Client: What is the starting design, and how does it sit on the target?

Consultant: It is a nanobody, and it has no reliably predicted position on its target, a halobacterial output domain-containing protein from Haloarchaeobius. Every structure and binding effect here is a computational prediction, with no experimental measurement behind it.

Client: These are the sequences, with the nanobody numbered straight along its chain rather than by an antibody scheme.

Target: MHEDEHTESKATVQRQFDFEGIDPSMAVVQTLAEATEQPPLQVETLFDYIDPDALDTLLRSSGHGDFEPVTSVVFSIEERTVTVGCDGFVVVAGP

Starting nanobody: QVQLVESGGGLVQPRGSLRLSCAASGFGTVIYGVSWYRQAPGKEREMVSTIKLYSRRINYSDSVKGRFTISRDNAKNTVYLHMNSLKPEDTAVYYCNAETFYDSPWGQGTQVTVSS

Backbone model:
Amino acid sequence: MHEDEHTESKATVQRQFDFEGIDPSMAVVQTLAEATEQPPLQVETLFDYIDPDALDTLLRSSGHGDFEPVTSVVFSIEERTVTVGCDGFVVVAGP
Amino acid sequence: QVQLVESGGGLVQPRGSLRLSCAASGFGTVIYGVSWYRQAPGKEREMVSTIKLYSRRINYSDSVKGRFTISRDNAKNTVYLHMNSLKPEDTAVYYCNAETFYDSPWGQGTQVTVSS
């Protein structure tokens, strides 16, 4: 058995968070760091693509007393797709 | 997990300068903040400086404000403490501490000695 075709990355990472305990933006940064296996001080690319305060505000407003159509936010970072649900589910998939 | 290694300590004369380094490693874990603490023999560990990496807030204790500067070099995964106008009362073991979502690990410390 000599199957040495190697899958080189964990392209998809899924994590469940409690947004009462962590900001959605920080949950995205943590999930992205796991998906890319980057060194701990090099995960700053989120700020180049989306305003973290805007993301946090949007996701925290959709579950409390409002009829909002937004249940998730989807955006791209380079060749990866990030999905963040208001229920705390975060997916980093790519490419 | 995140591991931290301090370096750059040593013996320095009063009014001298020193740069401490806190090198971080541990892929897949984000550091949200780094703090420098110091502990002189027989004393409690005290905060020196803190940097919050995503909000970019920096704080200094009153005893070092204006003399010490905290900075970072993300390409090297390192946070620095630039220490100027050193005094004998700055003599201590200096530790860095990282804030992560899961834990707050410490380095092993680096000795700074200020004497004439």

Is the G28Q+Y32P mutant, with both changes in CDR1, a poorer binder than the starting design?

Consultant: Yes, it is predicted to be poorer. One change gives a flexible glycine a polar side chain, and the other replaces an aromatic ring with backbone-restricting proline. Neither design has a dependable pose, so contacts cannot explain the loss.

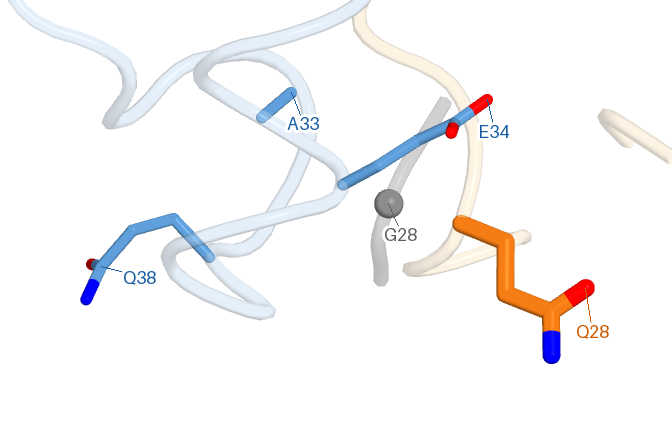
G28Q near target A33, E34 and Q38, with the old side chain gray, the new one orange and target residues blue. Only one of the repeated predictions is pictured each time, with dashes for its possible hydrogen bonds; only those that persist from model to model count as bonds in the text.

Client: Which better describes F27N, also in CDR1: stronger than the starting design, or weaker?

Consultant: Stronger, in the prediction, and a credible pose now appears. The binder's N27 hydrogen-bonds to the backbone of target E37 and rests against the target loop at E37, Q38 and P39. Its amide offers a bond that phenylalanine's ring cannot, which plausibly helps settle this design. It becomes the best design so far.

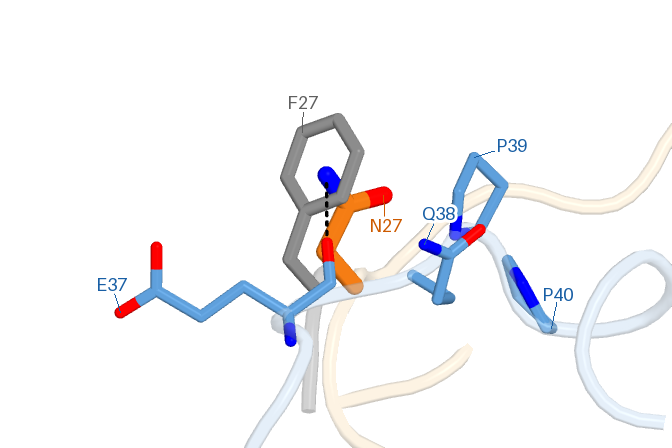
F27N beside target E37, Q38, P39 and P40.

Client: Does N27F+Y102D raise, lower or preserve binding?

Consultant: It lowers predicted binding, and the pose becomes uncertain. Besides removing the new amide, it replaces Y102 in CDR3, which lies against target Q30 and hydrogen-bonds to target E34. Aspartate is shorter and could be repelled by that glutamate, though the two changes cannot be judged separately here.

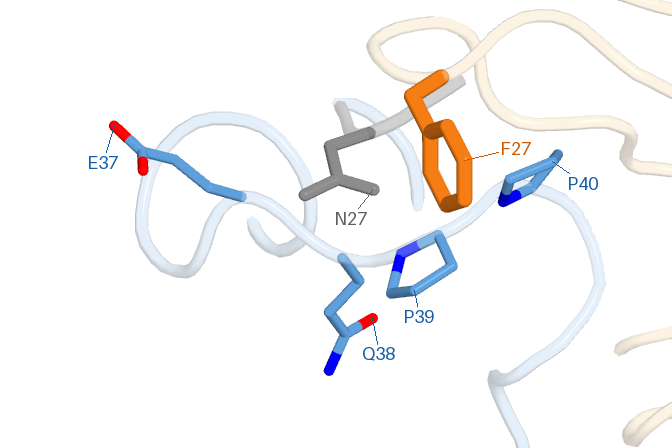
N27F beside target E37, Q38, P39 and P40.

Client: Suppose someone swaps in N27F+G28S. Is that an upgrade?

Consultant: No, a predicted downgrade, again without a trustworthy pose. In the best design so far, the backbone of binder G28 hydrogen-bonds to target Q30 and to the backbone of target Q38. Serine might disturb that close approach, but the loss of N27 could also account for the result.

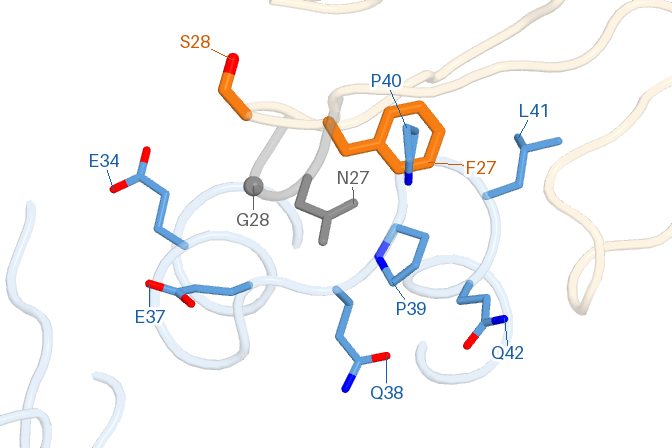
G28S and N27F laid onto the earlier design's pose, near target E34 and E37 through Q42.

Client: Is G26A a poorer binder than the best design so far?

Consultant: Yes, it is computed to be far poorer, with no settled placement. G26 in CDR1 only grazes target P40, so its contacts explain little. Glycine may permit a bend in the loop that even alanine resists.

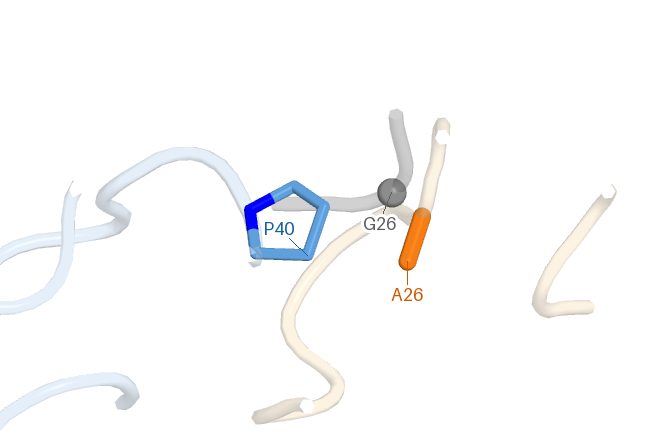
G26A next to target P40.

Client: Is S55N, in CDR2, stronger or weaker?

Consultant: Neither; its predicted binding is about the same. The serine just brushes target F47, and the asparagine makes no consistent contact. The binder's neighboring Y54 also loses touch with target V29, at no evident cost. This position seems peripheral, and S55 stays.

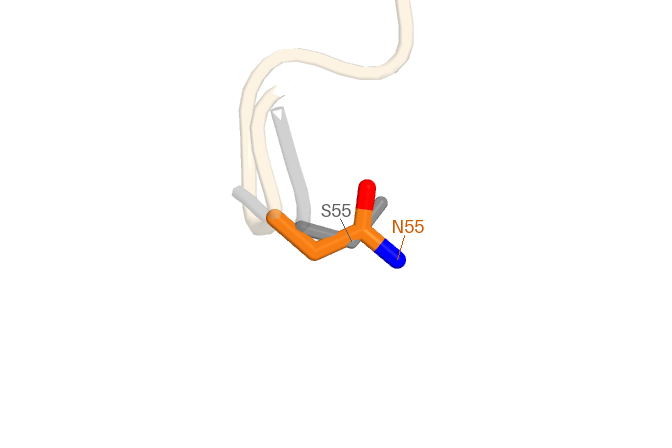
S55N with the old binder laid onto the new pose, and no target residue close enough to be drawn.

Client: What does G28L do to binding?

Consultant: It sharply lowers predicted binding, and no convincing pose remains. This time position 28 changes alone. The glycine reaches target Q30 and Q38 through its backbone, and leucine's bulk probably prevents that approach or distorts the loop.

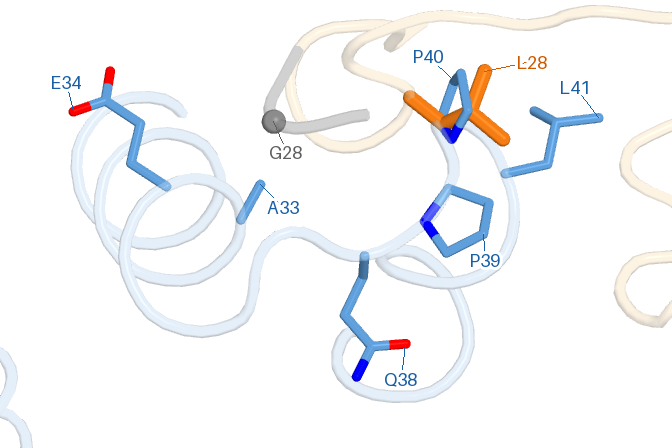
G28L laid onto the earlier design's pose, near target A33, E34 and Q38 through L41.

Client: Would V30I, in CDR1, be an upgrade?

Consultant: No, the prediction makes it more of a wash. Binder V30 packs against target V29, Q30 and V43, and its backbone hydrogen-bonds to target Q30. Isoleucine keeps that bond and the V29 contact, but trades packing on Q30 and V43 for A33 and Q38. The extra carbon seems merely to shift the contacts, so valine is retained.

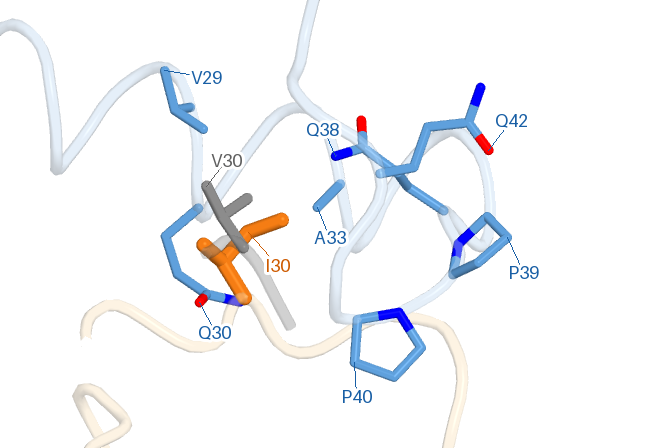
V30I among target V29, Q30, A33, Q38 and P40.

Client: Is V30W a poorer binder?

Consultant: Yes, far poorer by prediction, and the nanobody no longer docks convincingly. Valine sits between target V29 and V43, which belong to separate helical stretches. That greasy spot suits a hydrophobic side chain, but tryptophan's rigid double ring is probably too large.

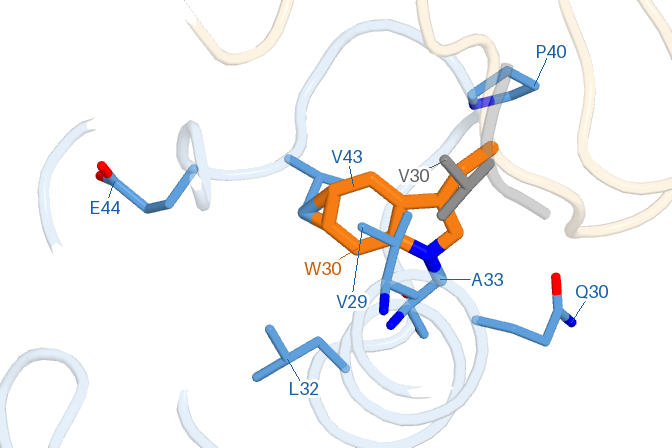
V30W among target V29, Q30, A33, P40 and V43.

Client: Which describes Y54L+F101I, stronger or weaker?

Consultant: Stronger, as modelled. In CDR2, Y54 packs on target M26, V29 and F47, and leucine keeps M26 and F47. In CDR3, F101 packs on target F17 and I22, whereas isoleucine lies against target Q30. Smaller aliphatic groups may seat more easily than the rings, but the contacts show no obvious gain, and neither change can take the credit alone. Both carry forward in the best design so far.

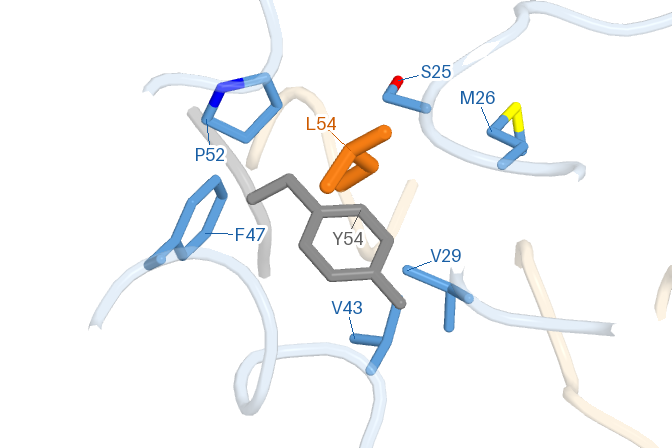
Y54L near target M26, V29, V43 and F47.

Client: Does G28H raise, lower or preserve binding?

Consultant: It lowers it in the prediction. Histidine keeps the backbone hydrogen bond to target Q30 and adds packing on target E34 and E37, but the bond to the backbone of target Q38 disappears. Binder N27 also comes off target Q38 and P39. A side chain here apparently pries CDR1 away from the target loop, and its own contacts do not compensate.

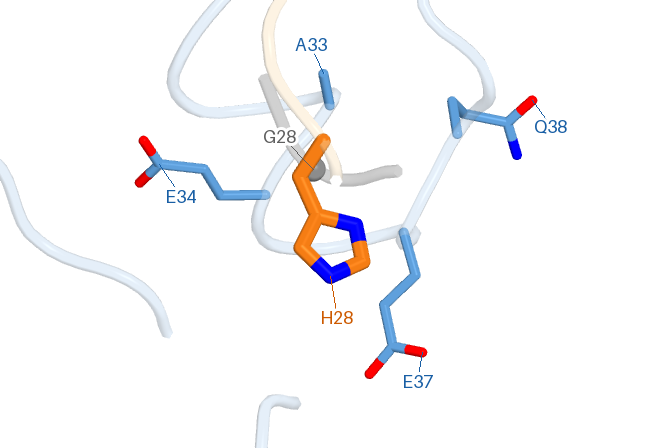
G28H beside target A33, E34, E37 and Q38.

Client: Suppose N27F+Y102D goes into this updated design. Is it an upgrade?

Consultant: No, a predicted downgrade, though here a pose survives. F27 rests only on target P39, giving up asparagine's hydrogen bond to target E37 and its packing on E37 and Q38. D102 makes no lasting contact, where tyrosine hydrogen-bonds to target E34. Either loss could contribute.

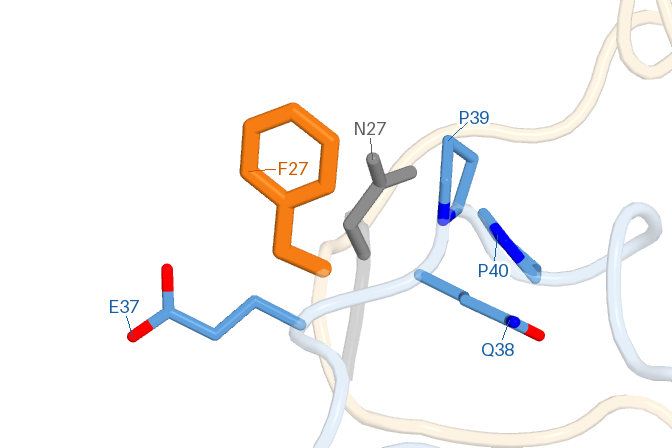
N27F near target E37, Q38, P39 and P40.

Client: Is N27K+I31L poorer than the best design so far?

Consultant: Yes, it is expected to bind less well. Lysine touches target E37 without forming a salt bridge, and asparagine's hydrogen bond and wider packing are gone. L31, like I31, bonds backbone to backbone with target P40 and packs on P40 and L41. Elsewhere, binder L53 meets target L41 and binder Y102 hydrogen-bonds to target R15. The visible losses are at position 27, but neither change is isolated.

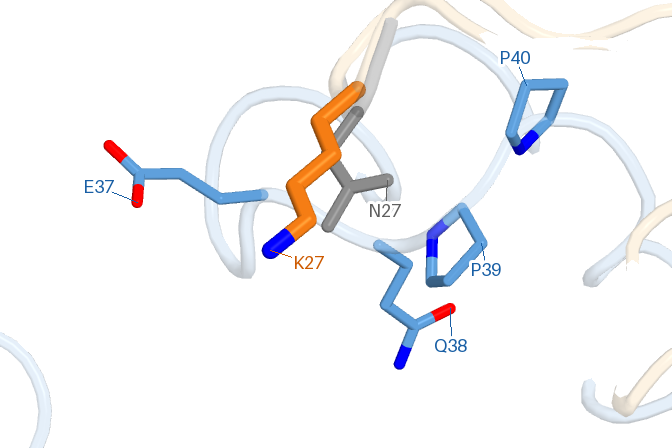
N27K beside target E37, Q38, P39 and P40.

Client: And G26L+L54W, stronger or weaker?

Consultant: Much weaker in the prediction, with no reliable pose. The binder loses the glycine by target P40, and a large ring replaces the leucine against target M26 and F47. Since alanine alone at position 26 fares so badly, leucine there may be enough to explain this, leaving the tryptophan's effect unknown.

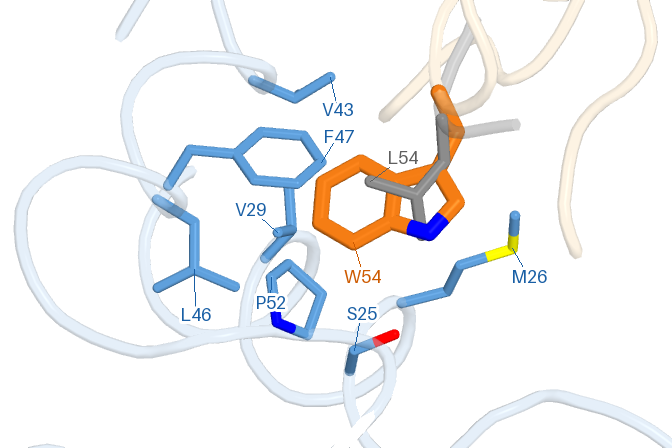
L54W near target M26, V29, V43, L46 and F47.

Client: What effect does G28I have on binding?

Consultant: It greatly lowers predicted binding and leaves the placement unresolved. Isoleucine branches right beside the backbone, which likely obstructs the hydrogen bonds that glycine makes to target Q30 and Q38. That agrees with the leucine and histidine results.

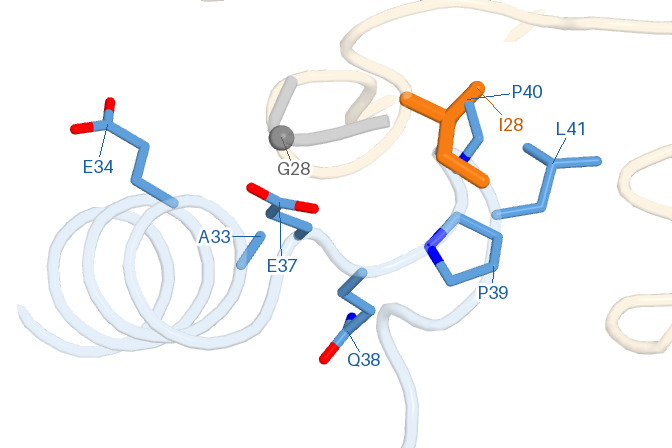
G28I laid onto the earlier design's pose, near target A33, E34 and E37 through L41.

Client: Would swapping in I31K be an upgrade?

Consultant: No, a large predicted downgrade, without a credible pose. I31 in CDR1 lies on target P40 and L41 while its backbone bonds to that of P40. Those nonpolar side chains offer nothing to balance lysine's charge, which is a likely reason for the loss.

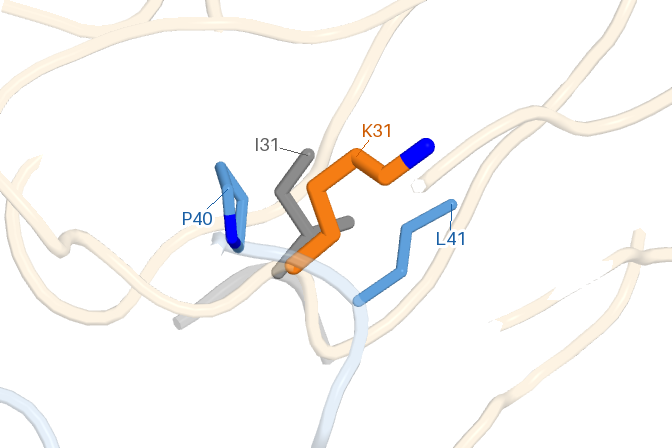
I31K laid onto the earlier design's pose, beside target P40 and L41.

Client: Is V30L a poorer binder?

Consultant: No, it is predicted to be far better. Leucine keeps the backbone hydrogen bond to target Q30 and the packing on target V29 and V43. It gives up packing on Q30 but reaches target A33, Q38 and L46. Branching farther from the backbone than valine or isoleucine, it seems to fill the space between the helices without tryptophan's bulk. Binder L53 also gains target L41 and binder L54 gains target E44, while binder N27 lets go of target P39. This is now the best design so far.

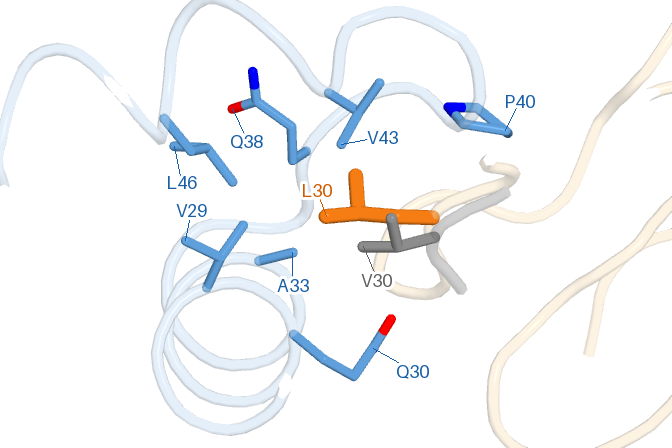
V30L among target V29, Q30, A33, Q38, V43 and L46.

Client: Which better describes T29S, in CDR1: stronger or weaker?

Consultant: Far weaker, as computed. Threonine and serine both only skim target Q30, Q38 and P40, so the contacts do not explain it. Threonine's methyl group might help hold the loop in shape, but that is conjecture.

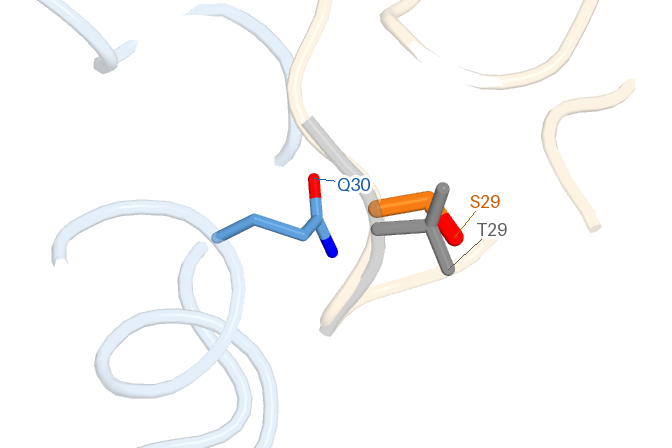
T29S near target Q30.

Client: Does N27F by itself now raise, lower or preserve binding?

Consultant: It roughly preserves predicted binding. Phenylalanine loses the hydrogen bond to target E37 and packs on E37 and P39 instead of E37 and Q38. Binder A24 gains target P40, while binder L30 loses target Q38, and binder L53 and N77 lose target L41. The asparagine that matters in the starting design seems dispensable here, perhaps because the later changes hold the pose. N27 stays.

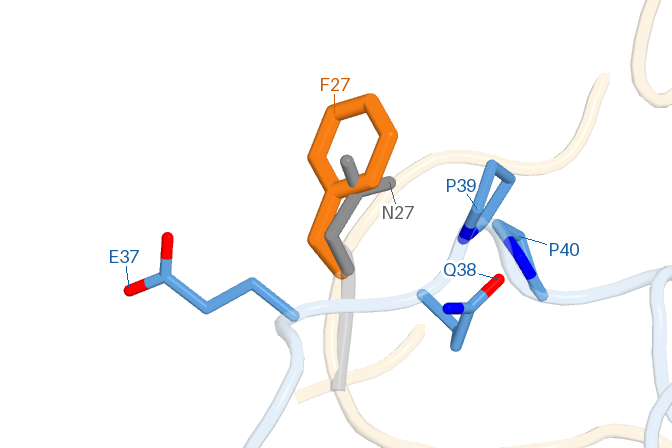
N27F against target E37, Q38, P39 and P40.

Client: Which design is best overall?

Consultant: The one carrying F27N+V30L+Y54L+F101I. It is predicted to bind far better than the start, with moderate confidence in the modelled interface.

Final nanobody: QVQLVESGGGLVQPRGSLRLSCAASGNGTLIYGVSWYRQAPGKEREMVSTIKLLSRRINYSDSVKGRFTISRDNAKNTVYLHMNSLKPEDTAVYYCNAETIYDSPWGQGTQVTVSS

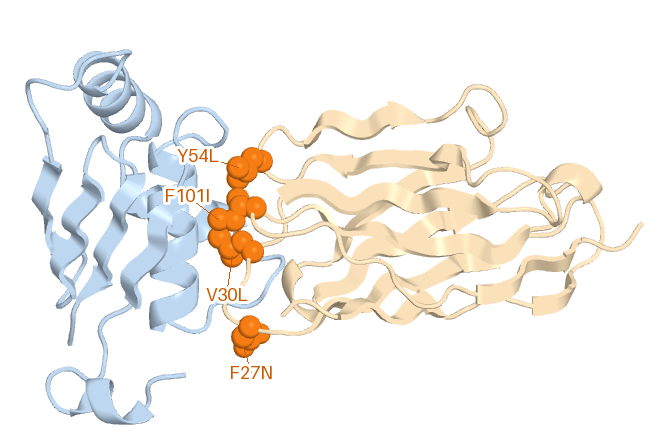
The whole final complex, with the target pale blue, the binder pale orange and side chains that differ from the start as orange spheres.

Client: So what does this target want from a binder?

Consultant: The predictions favor a CDR1 fitted closely along the target's E37 to L41 loop and the neighboring helices. On the binder, they favor leucine at 30 for the hydrophobic patch of target V29, A33, V43 and L46, and a nonpolar residue such as isoleucine at 31 against target P40 and L41. Glycine at 28 allows backbone bonds to target Q30 and Q38, while G26 and T29 appear important despite their scant contact. Asparagine at 27 bonds to the target's E37 backbone, though phenylalanine does about as well in the final design.

Around that core, binder L54 covers target V43, E44 and F47, binder I101 lies on target F17, I22 and Q30, and binder Y102 hydrogen-bonds to target E34. The binder's R56 and R72 form salt bridges with target E44, and its L53, N74 and N77 meet target L41, although no mutant tests those five. The predictions argue against replacing the glycines at 26 or 28, trimming T29 to serine, placing a large ring at 30 or putting lysine at 31.